# Side-chain swaps in a minibinder against an ArsR-type protein

The target is an HTH arsR-type domain-containing protein.

Target sequence: MDIDLIFKALANPTRRQILEWLKRPEDYLSVEQCGGFTRGVCAGNIEQLGKVSQSTMSNHLSVLQQAGLIQVEKYGQWSYFSRNEQLIQQYIEFLKNSL

Starting binder sequence: SEEEEAEEIMAALPRVMEYFSRLFRRLLGDPEEAEEFAINLFLGDLEILYNHAEDTGNELLMRRLAAVIARYQ

Backbone model:
Amino acid sequence: MDIDLIFKALANPTRRQILEWLKRPEDYLSVEQCGGFTRGVCAGNIEQLGKVSQSTMSNHLSVLQQAGLIQVEKYGQWSYFSRNEQLIQQYIEFLKNSL
Amino acid sequence: SEEEEAEEIMAALPRVMEYFSRLFRRLLGDPEEAEEFAINLFLGDLEILYNHAEDTGNELLMRRLAAVIARYQ
């Protein structure tokens, strides 16, 4: 767990919004149109939600992934992003005990 | 217990905010800019903790965190 990368990732409102969307994507996206969210949410759907350029969204996803807050699964030609709940729990324990 | 966790997390919040305030005051020359960055990072932690409270069904913690979040937004 890299604390400095997590701090950097969370200090941006767009990246915090991405984490919220990935928690319950069915609140924001059609399950039928997206084929469900078992593997996570594909980059194109996250870009649609964020209303930013593809390059801007790709950078946000990279920062979150480098921090370990999200993870990617590749299936076919698509990348699916989901929250890393194990690392998020480790971070919560850090907040409770280490500061 | 839910009450113990809520107390533990709520007690940590002033320490977390103070840590961020000190960190960004060292890194930035403008005190107002430093406080803005510290608040944005603190909001990130509050959102993470709120989602955790939802996942564990800790309604007491949800209510207390919602009150703190409201003060910073």

All structures and outcomes described here are computed predictions, plausible but untested by measurement.

## 1. L43W

Set against the starting design, which is the first template, the L43W mutant is predicted to bind more weakly. L43, on binder helix 2, only grazes target R16. With tryptophan there, the binder cannot be placed reliably on the target, so there are no new contacts to compare. The large indole ring may simply lack room.

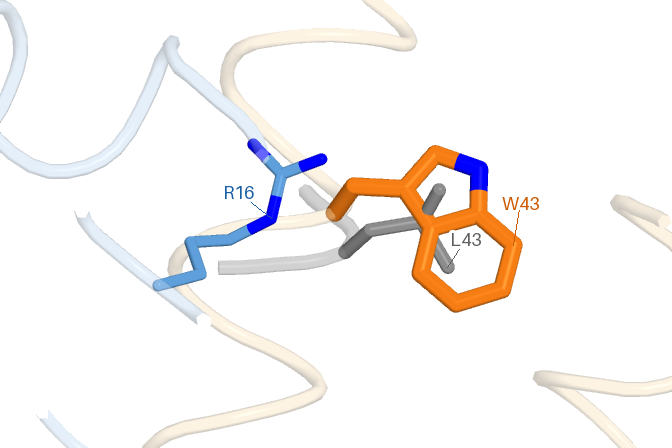
L43W beside target R16, with the old side chain in gray, the new one in orange and the target in blue. These views use one predicted model apiece and draw its polar contacts as dashes; the text counts only contacts that most of the models share.

## 2. L41K

The bottom line on L41K is poorer predicted binding. In the template, this helix 2 leucine rests against the hydrophobic target residues F7 and L10, whereas the lysine mutant has no dependable bound arrangement. A likely reason is the cost of taking a charge out of water and setting it against a nonpolar surface.

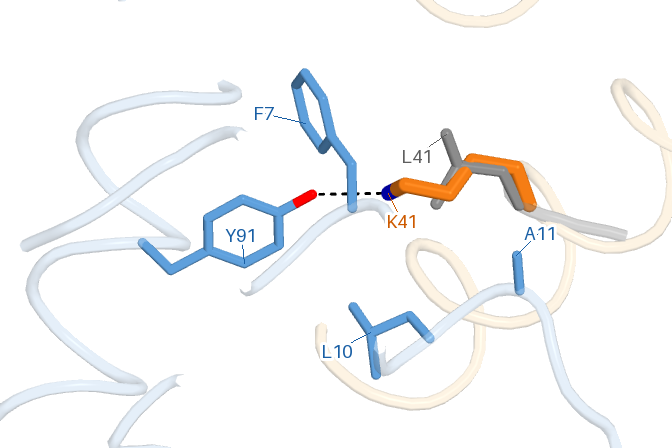
L41K with target F7, L10, A11 and Y91.

## 3. L41A

Under L41A, predicted affinity moves upward, and this mutant becomes the template. Where leucine presses on target F7 and L10, alanine only brushes these residues and A11. Binder L23 now reaches target F7, although the salt bridge from binder E8 to target K96 and the hydrogen bond from binder H52 to target Q89 disappear.

Taken with the lysine result, this suggests that position 41 suits a side chain both small and nonpolar, perhaps because it lets the surrounding helices settle against the target.

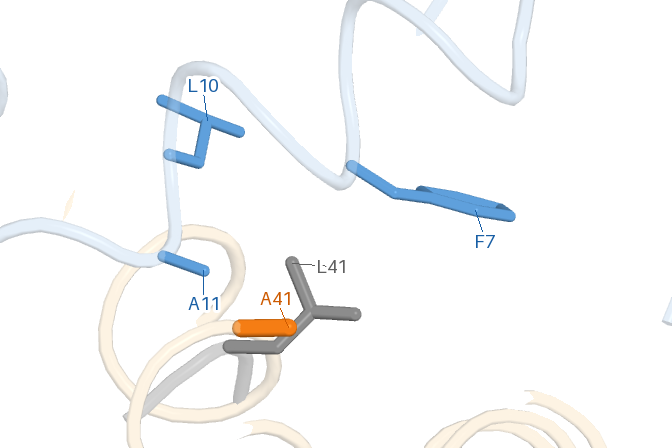
L41A with target F7, L10 and A11.

## 4. Y19M

If the template is edited by Y19M, it is expected to bind less strongly. Tyrosine and methionine at this helix 1 position both lie against target F7 and L99, so the contacts alone do not explain the loss. A flat, rigid ring may fit this surface better than a flexible chain.

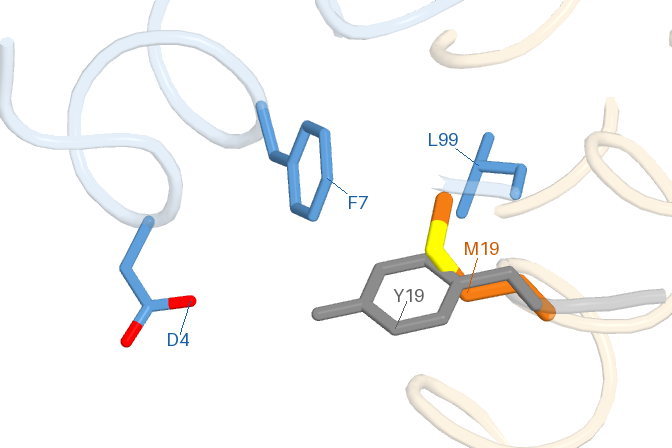
Y19M with target D4, F7 and L99.

## 5. D55E

Compared with the template, the D55E mutant is modelled as the weaker binder. D55, on helix 2, forms a salt bridge with target K23 while sitting near the like charge of target E85. Glutamate, longer by a methylene group, loses the bridge but stays near E85. Binder N51 and E54 take up polar contacts with K23, apparently without making good the loss.

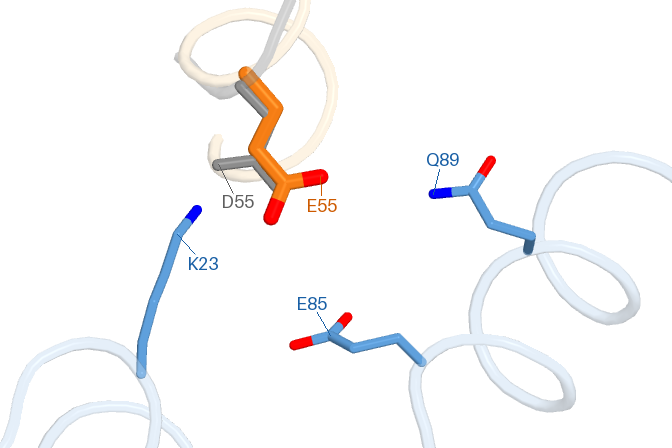
D55E with target K23, E85 and Q89.

## 6. D55S

For D55S, the prediction comes down to poorer binding. Serine makes no lasting contact with the target, shedding both the attraction to target K23 and the repulsion from target E85. Again binder N51 hydrogen-bonds to K23 and binder E54 forms a salt bridge with it. Both swaps at position 55 give up the aspartate's bridge and fare worse, which suggests that this pairing is worth its acidic neighbor.

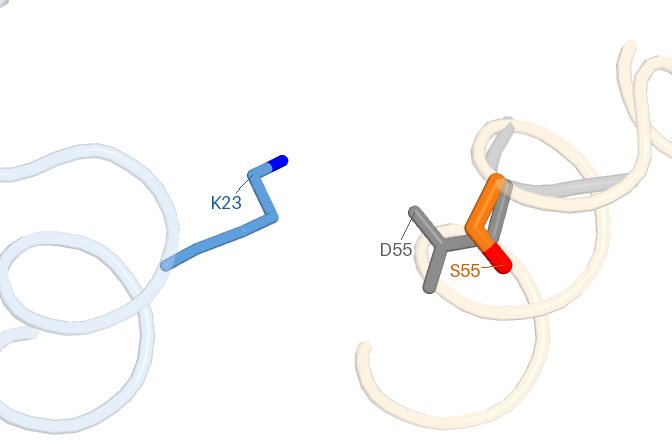
D55S with target K23.

## 7. N40A

Under N40A, computed affinity hardly moves, and the template keeps its asparagine. On helix 2, N40 touches target A11 and hydrogen-bonds to target R16 through both backbone and side chain. Alanine retains only the A11 contact.

Elsewhere, binder F24 meets target F7 as binder Y19 leaves it, and the backbone of binder N51 gains a hydrogen bond to target K23. Either the bonds to R16 contribute little or these shifts offset their loss.

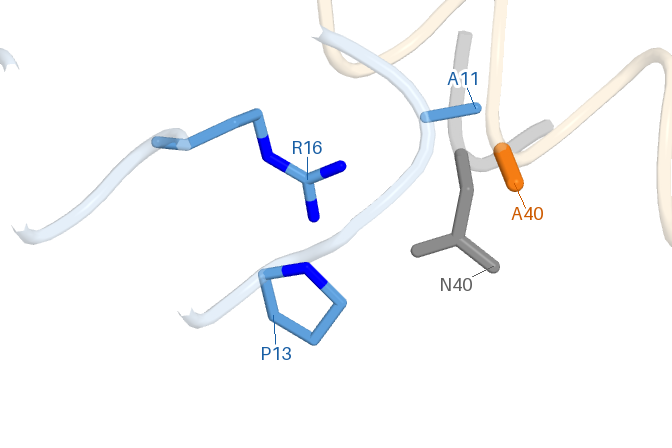
N40A with target A11, P13 and R16.

## 8. G44Y

With the swap G44Y, the binder is predicted to hold the target far less strongly. G44, on helix 2, lies just within reach of target L10 and R16, and the tyrosine mutant yields no trustworthy complex. Having no side chain, glycine lets a helix approach another surface closely. Its sparse contacts probably reflect a tight space that cannot take an aromatic ring.

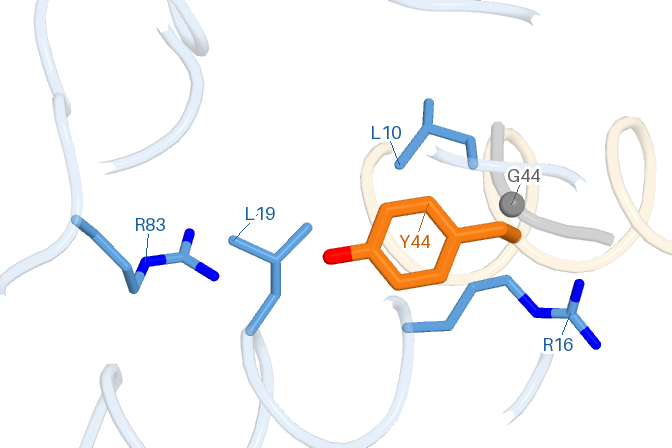
G44Y with target L10, R16, L19 and R83.

## 9. N51L

Next to the template, the N51L mutant is expected to bind more weakly. Both side chains lean on target K23 from helix 2, but in the mutant binder L23 loses touch with target F7. That distant loss may matter, or a polar amide may suit the lysine's surroundings better than a hydrocarbon. The contacts do not settle which.

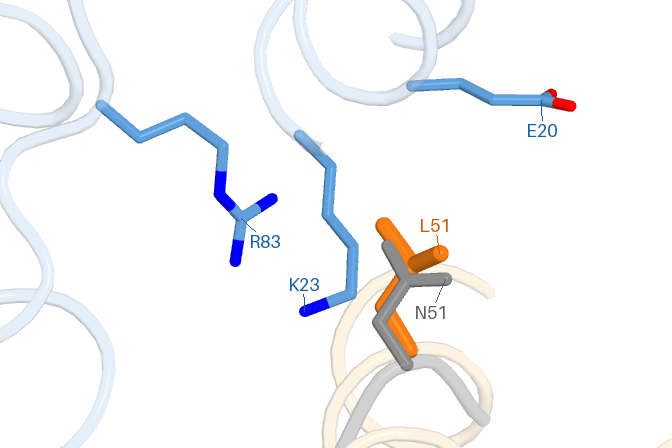
N51L with target E20, K23 and R83.

## 10. D45T

The verdict on D45T is greatly improved predicted binding, and the swap joins L41A in the template. D45, on helix 2, hydrogen-bonds to target Y91 and lies against both Y91 and L95. Threonine keeps the bond and the packing with Y91, though not the contact with L95. The probable advantage is that it serves the tyrosine without bringing a charge into a largely hydrophobic patch.

The wider interface shifts too. Binder F24 settles on target K8 and A11, and binder A41 on target L10. In exchange, target R16 loses its bond to the backbone of binder N40 and its packing with binder E47, while binder I48 parts from target I88.

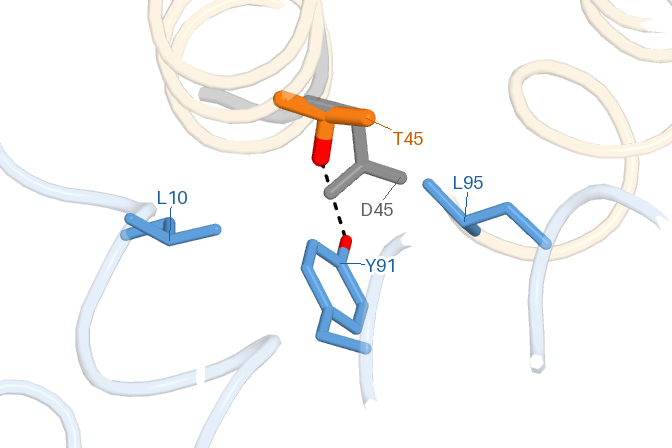
D45T with target L10, Y91 and L95.

## 11. F20V

Under F20V, modelled affinity rises, and this swap is also carried forward. Valine keeps the contact that phenylalanine makes from helix 1 to target F7. Along the same helix, V16 gains target F7, Y19 reaches target I3, and R15 hydrogen-bonds to the backbone of target L95. As at position 41, a smaller side chain seems to help by letting its neighbors engage.

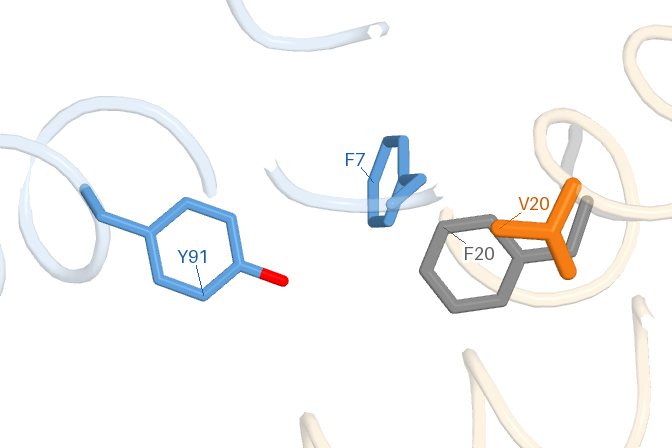
F20V with target F7 and Y91.

## 12. E8R

If the binder carries E8R, it is predicted to bind about as strongly, so the template stands. E8, on helix 1, rests against target K96, whereas arginine hydrogen-bonds to target N97. Binder E5 gains packing with K96, and binder R15 loses its bond to the backbone of target L95. Tolerance of a reversed charge suggests that little depends on this side chain.

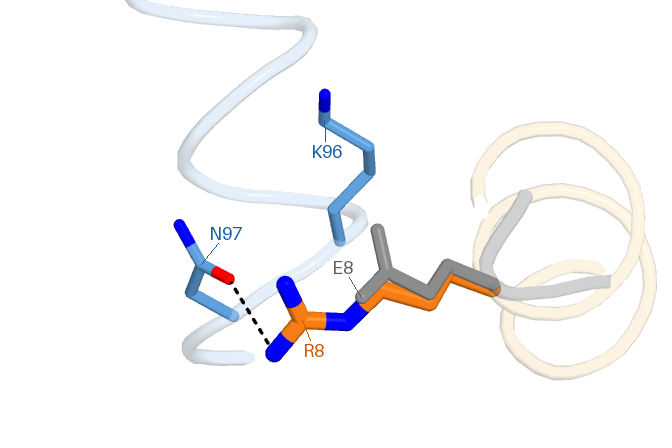
E8R with target K96 and N97.

## 13. E54R

The E54R mutant and the template are computed to bind about equally, and the swap is not kept. On helix 2, a salt bridge to target R24 gives way to a close pairing of positive charges. Meanwhile, binder D55 is no longer near target E85. That relief may offset the penalty, or water may screen these charges enough that neither matters much.

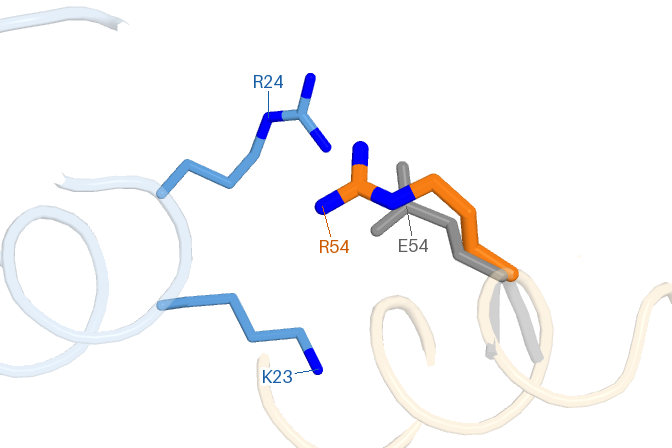
E54R with target K23 and R24.

## 14. R15K

The bottom line on R15K is that predicted binding is essentially unaffected, and arginine stays. From helix 1, R15 hydrogen-bonds to the target backbone at L95 and L99 and lies along L99. Lysine preserves only the packing, so the hydrogen bonds appear to add little, perhaps because water can satisfy the same backbone groups.

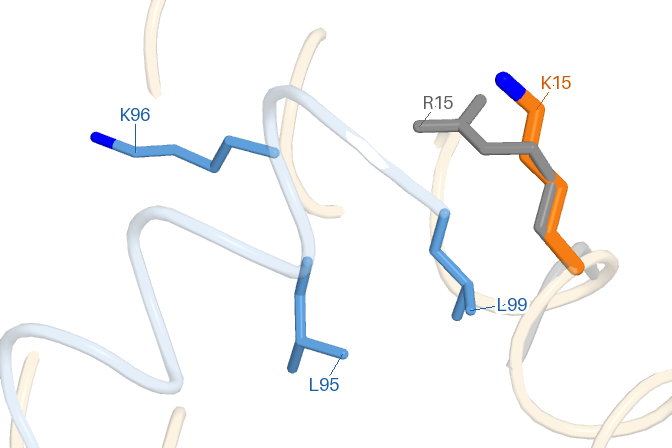
R15K with target L95, K96 and L99.

## 15. N40D

Under N40D, expected affinity stays about level, and the template is unchanged. Aspartate turns the hydrogen bond with target R16 into a salt bridge and touches target P13 as well as A11, while binder A41 loses its packing with target L10. Neither removing the link to R16 with alanine nor making it ionic has much effect, which argues that it is a minor contributor.

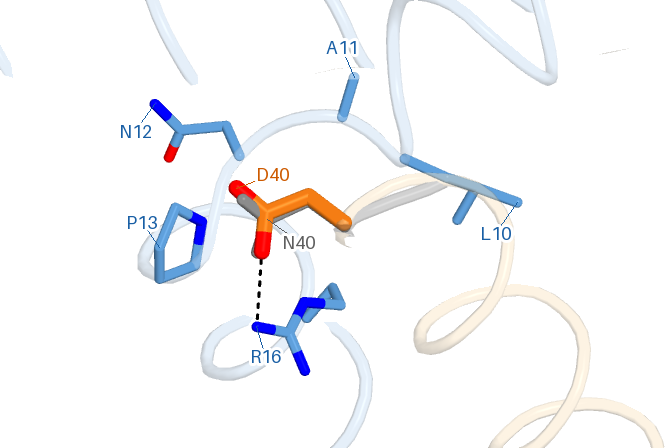
N40D with target L10, A11, N12, P13 and R16.

## 16. E5L

Edited by E5L, the binder is predicted to hold the target about as strongly, and the swap is left out. Near the start of helix 1, a salt bridge to target K96 becomes a nonpolar contact with the same lysine. Binder R15 loses its bond to the backbone of target L95, and binder D55 ceases to lie near target E85. These gains and losses may roughly cancel.

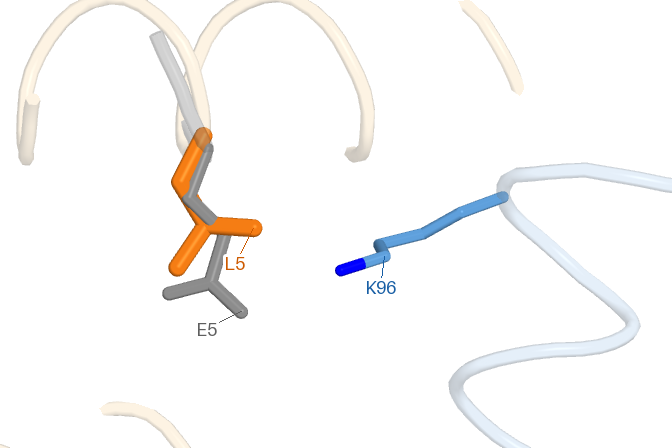
E5L with target K96.

## The best design

The best of the series combines L41A, D45T and F20V, and is predicted to bind far better than the starting design.

Final binder sequence: SEEEEAEEIMAALPRVMEYVSRLFRRLLGDPEEAEEFAINAFLGTLEILYNHAEDTGNELLMRRLAAVIARYQ

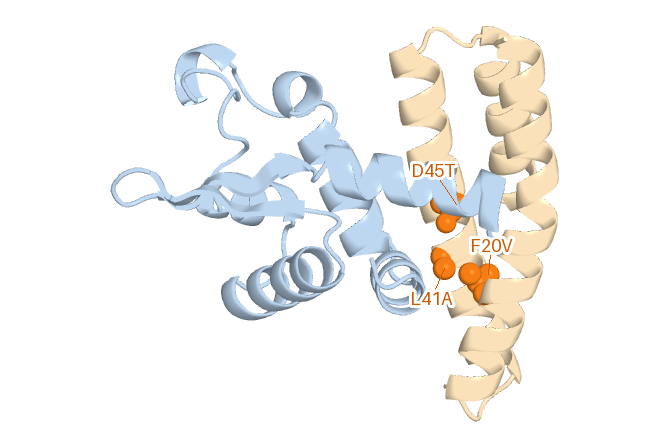
The whole final complex, with the target in pale blue, the binder in pale orange and the changed side chains V20, A41 and T45 as orange spheres.

## What this target wants from a binder

The predictions favor a closely fitted nonpolar face over target F7, L10, A11, Y91, I92, L95 and L99. From binder helix 1, V16, Y19, V20 and L23 gather around target F7, while F24 covers target K8 and A11. From helix 2, A41, I48 and L49 extend the face toward target L10, I92 and L95. Several of these binder residues are never swapped, so their roles rest on modelled contacts alone.

Within this face, the preferred binder side chains are mostly compact: valine at 20, alanine at 41 and glycine at 44. The largest predicted gain comes from threonine at 45, an uncharged hydrogen-bond partner for target Y91. Position 19, however, does better with its aromatic tyrosine than with methionine.

Among the binder's polar positions, the predictions favor aspartate at 55 and asparagine at 51, both beside target K23. Positions 5, 8, 15, 40 and 54 tolerate the swaps tried, even when hydrogen bonds or salt bridges come and go. The changes the predictions advise against are large rings at 43 and especially 44, lysine at 41, a return to aspartate at 45, and swaps at 55 that break its bridge to target K23.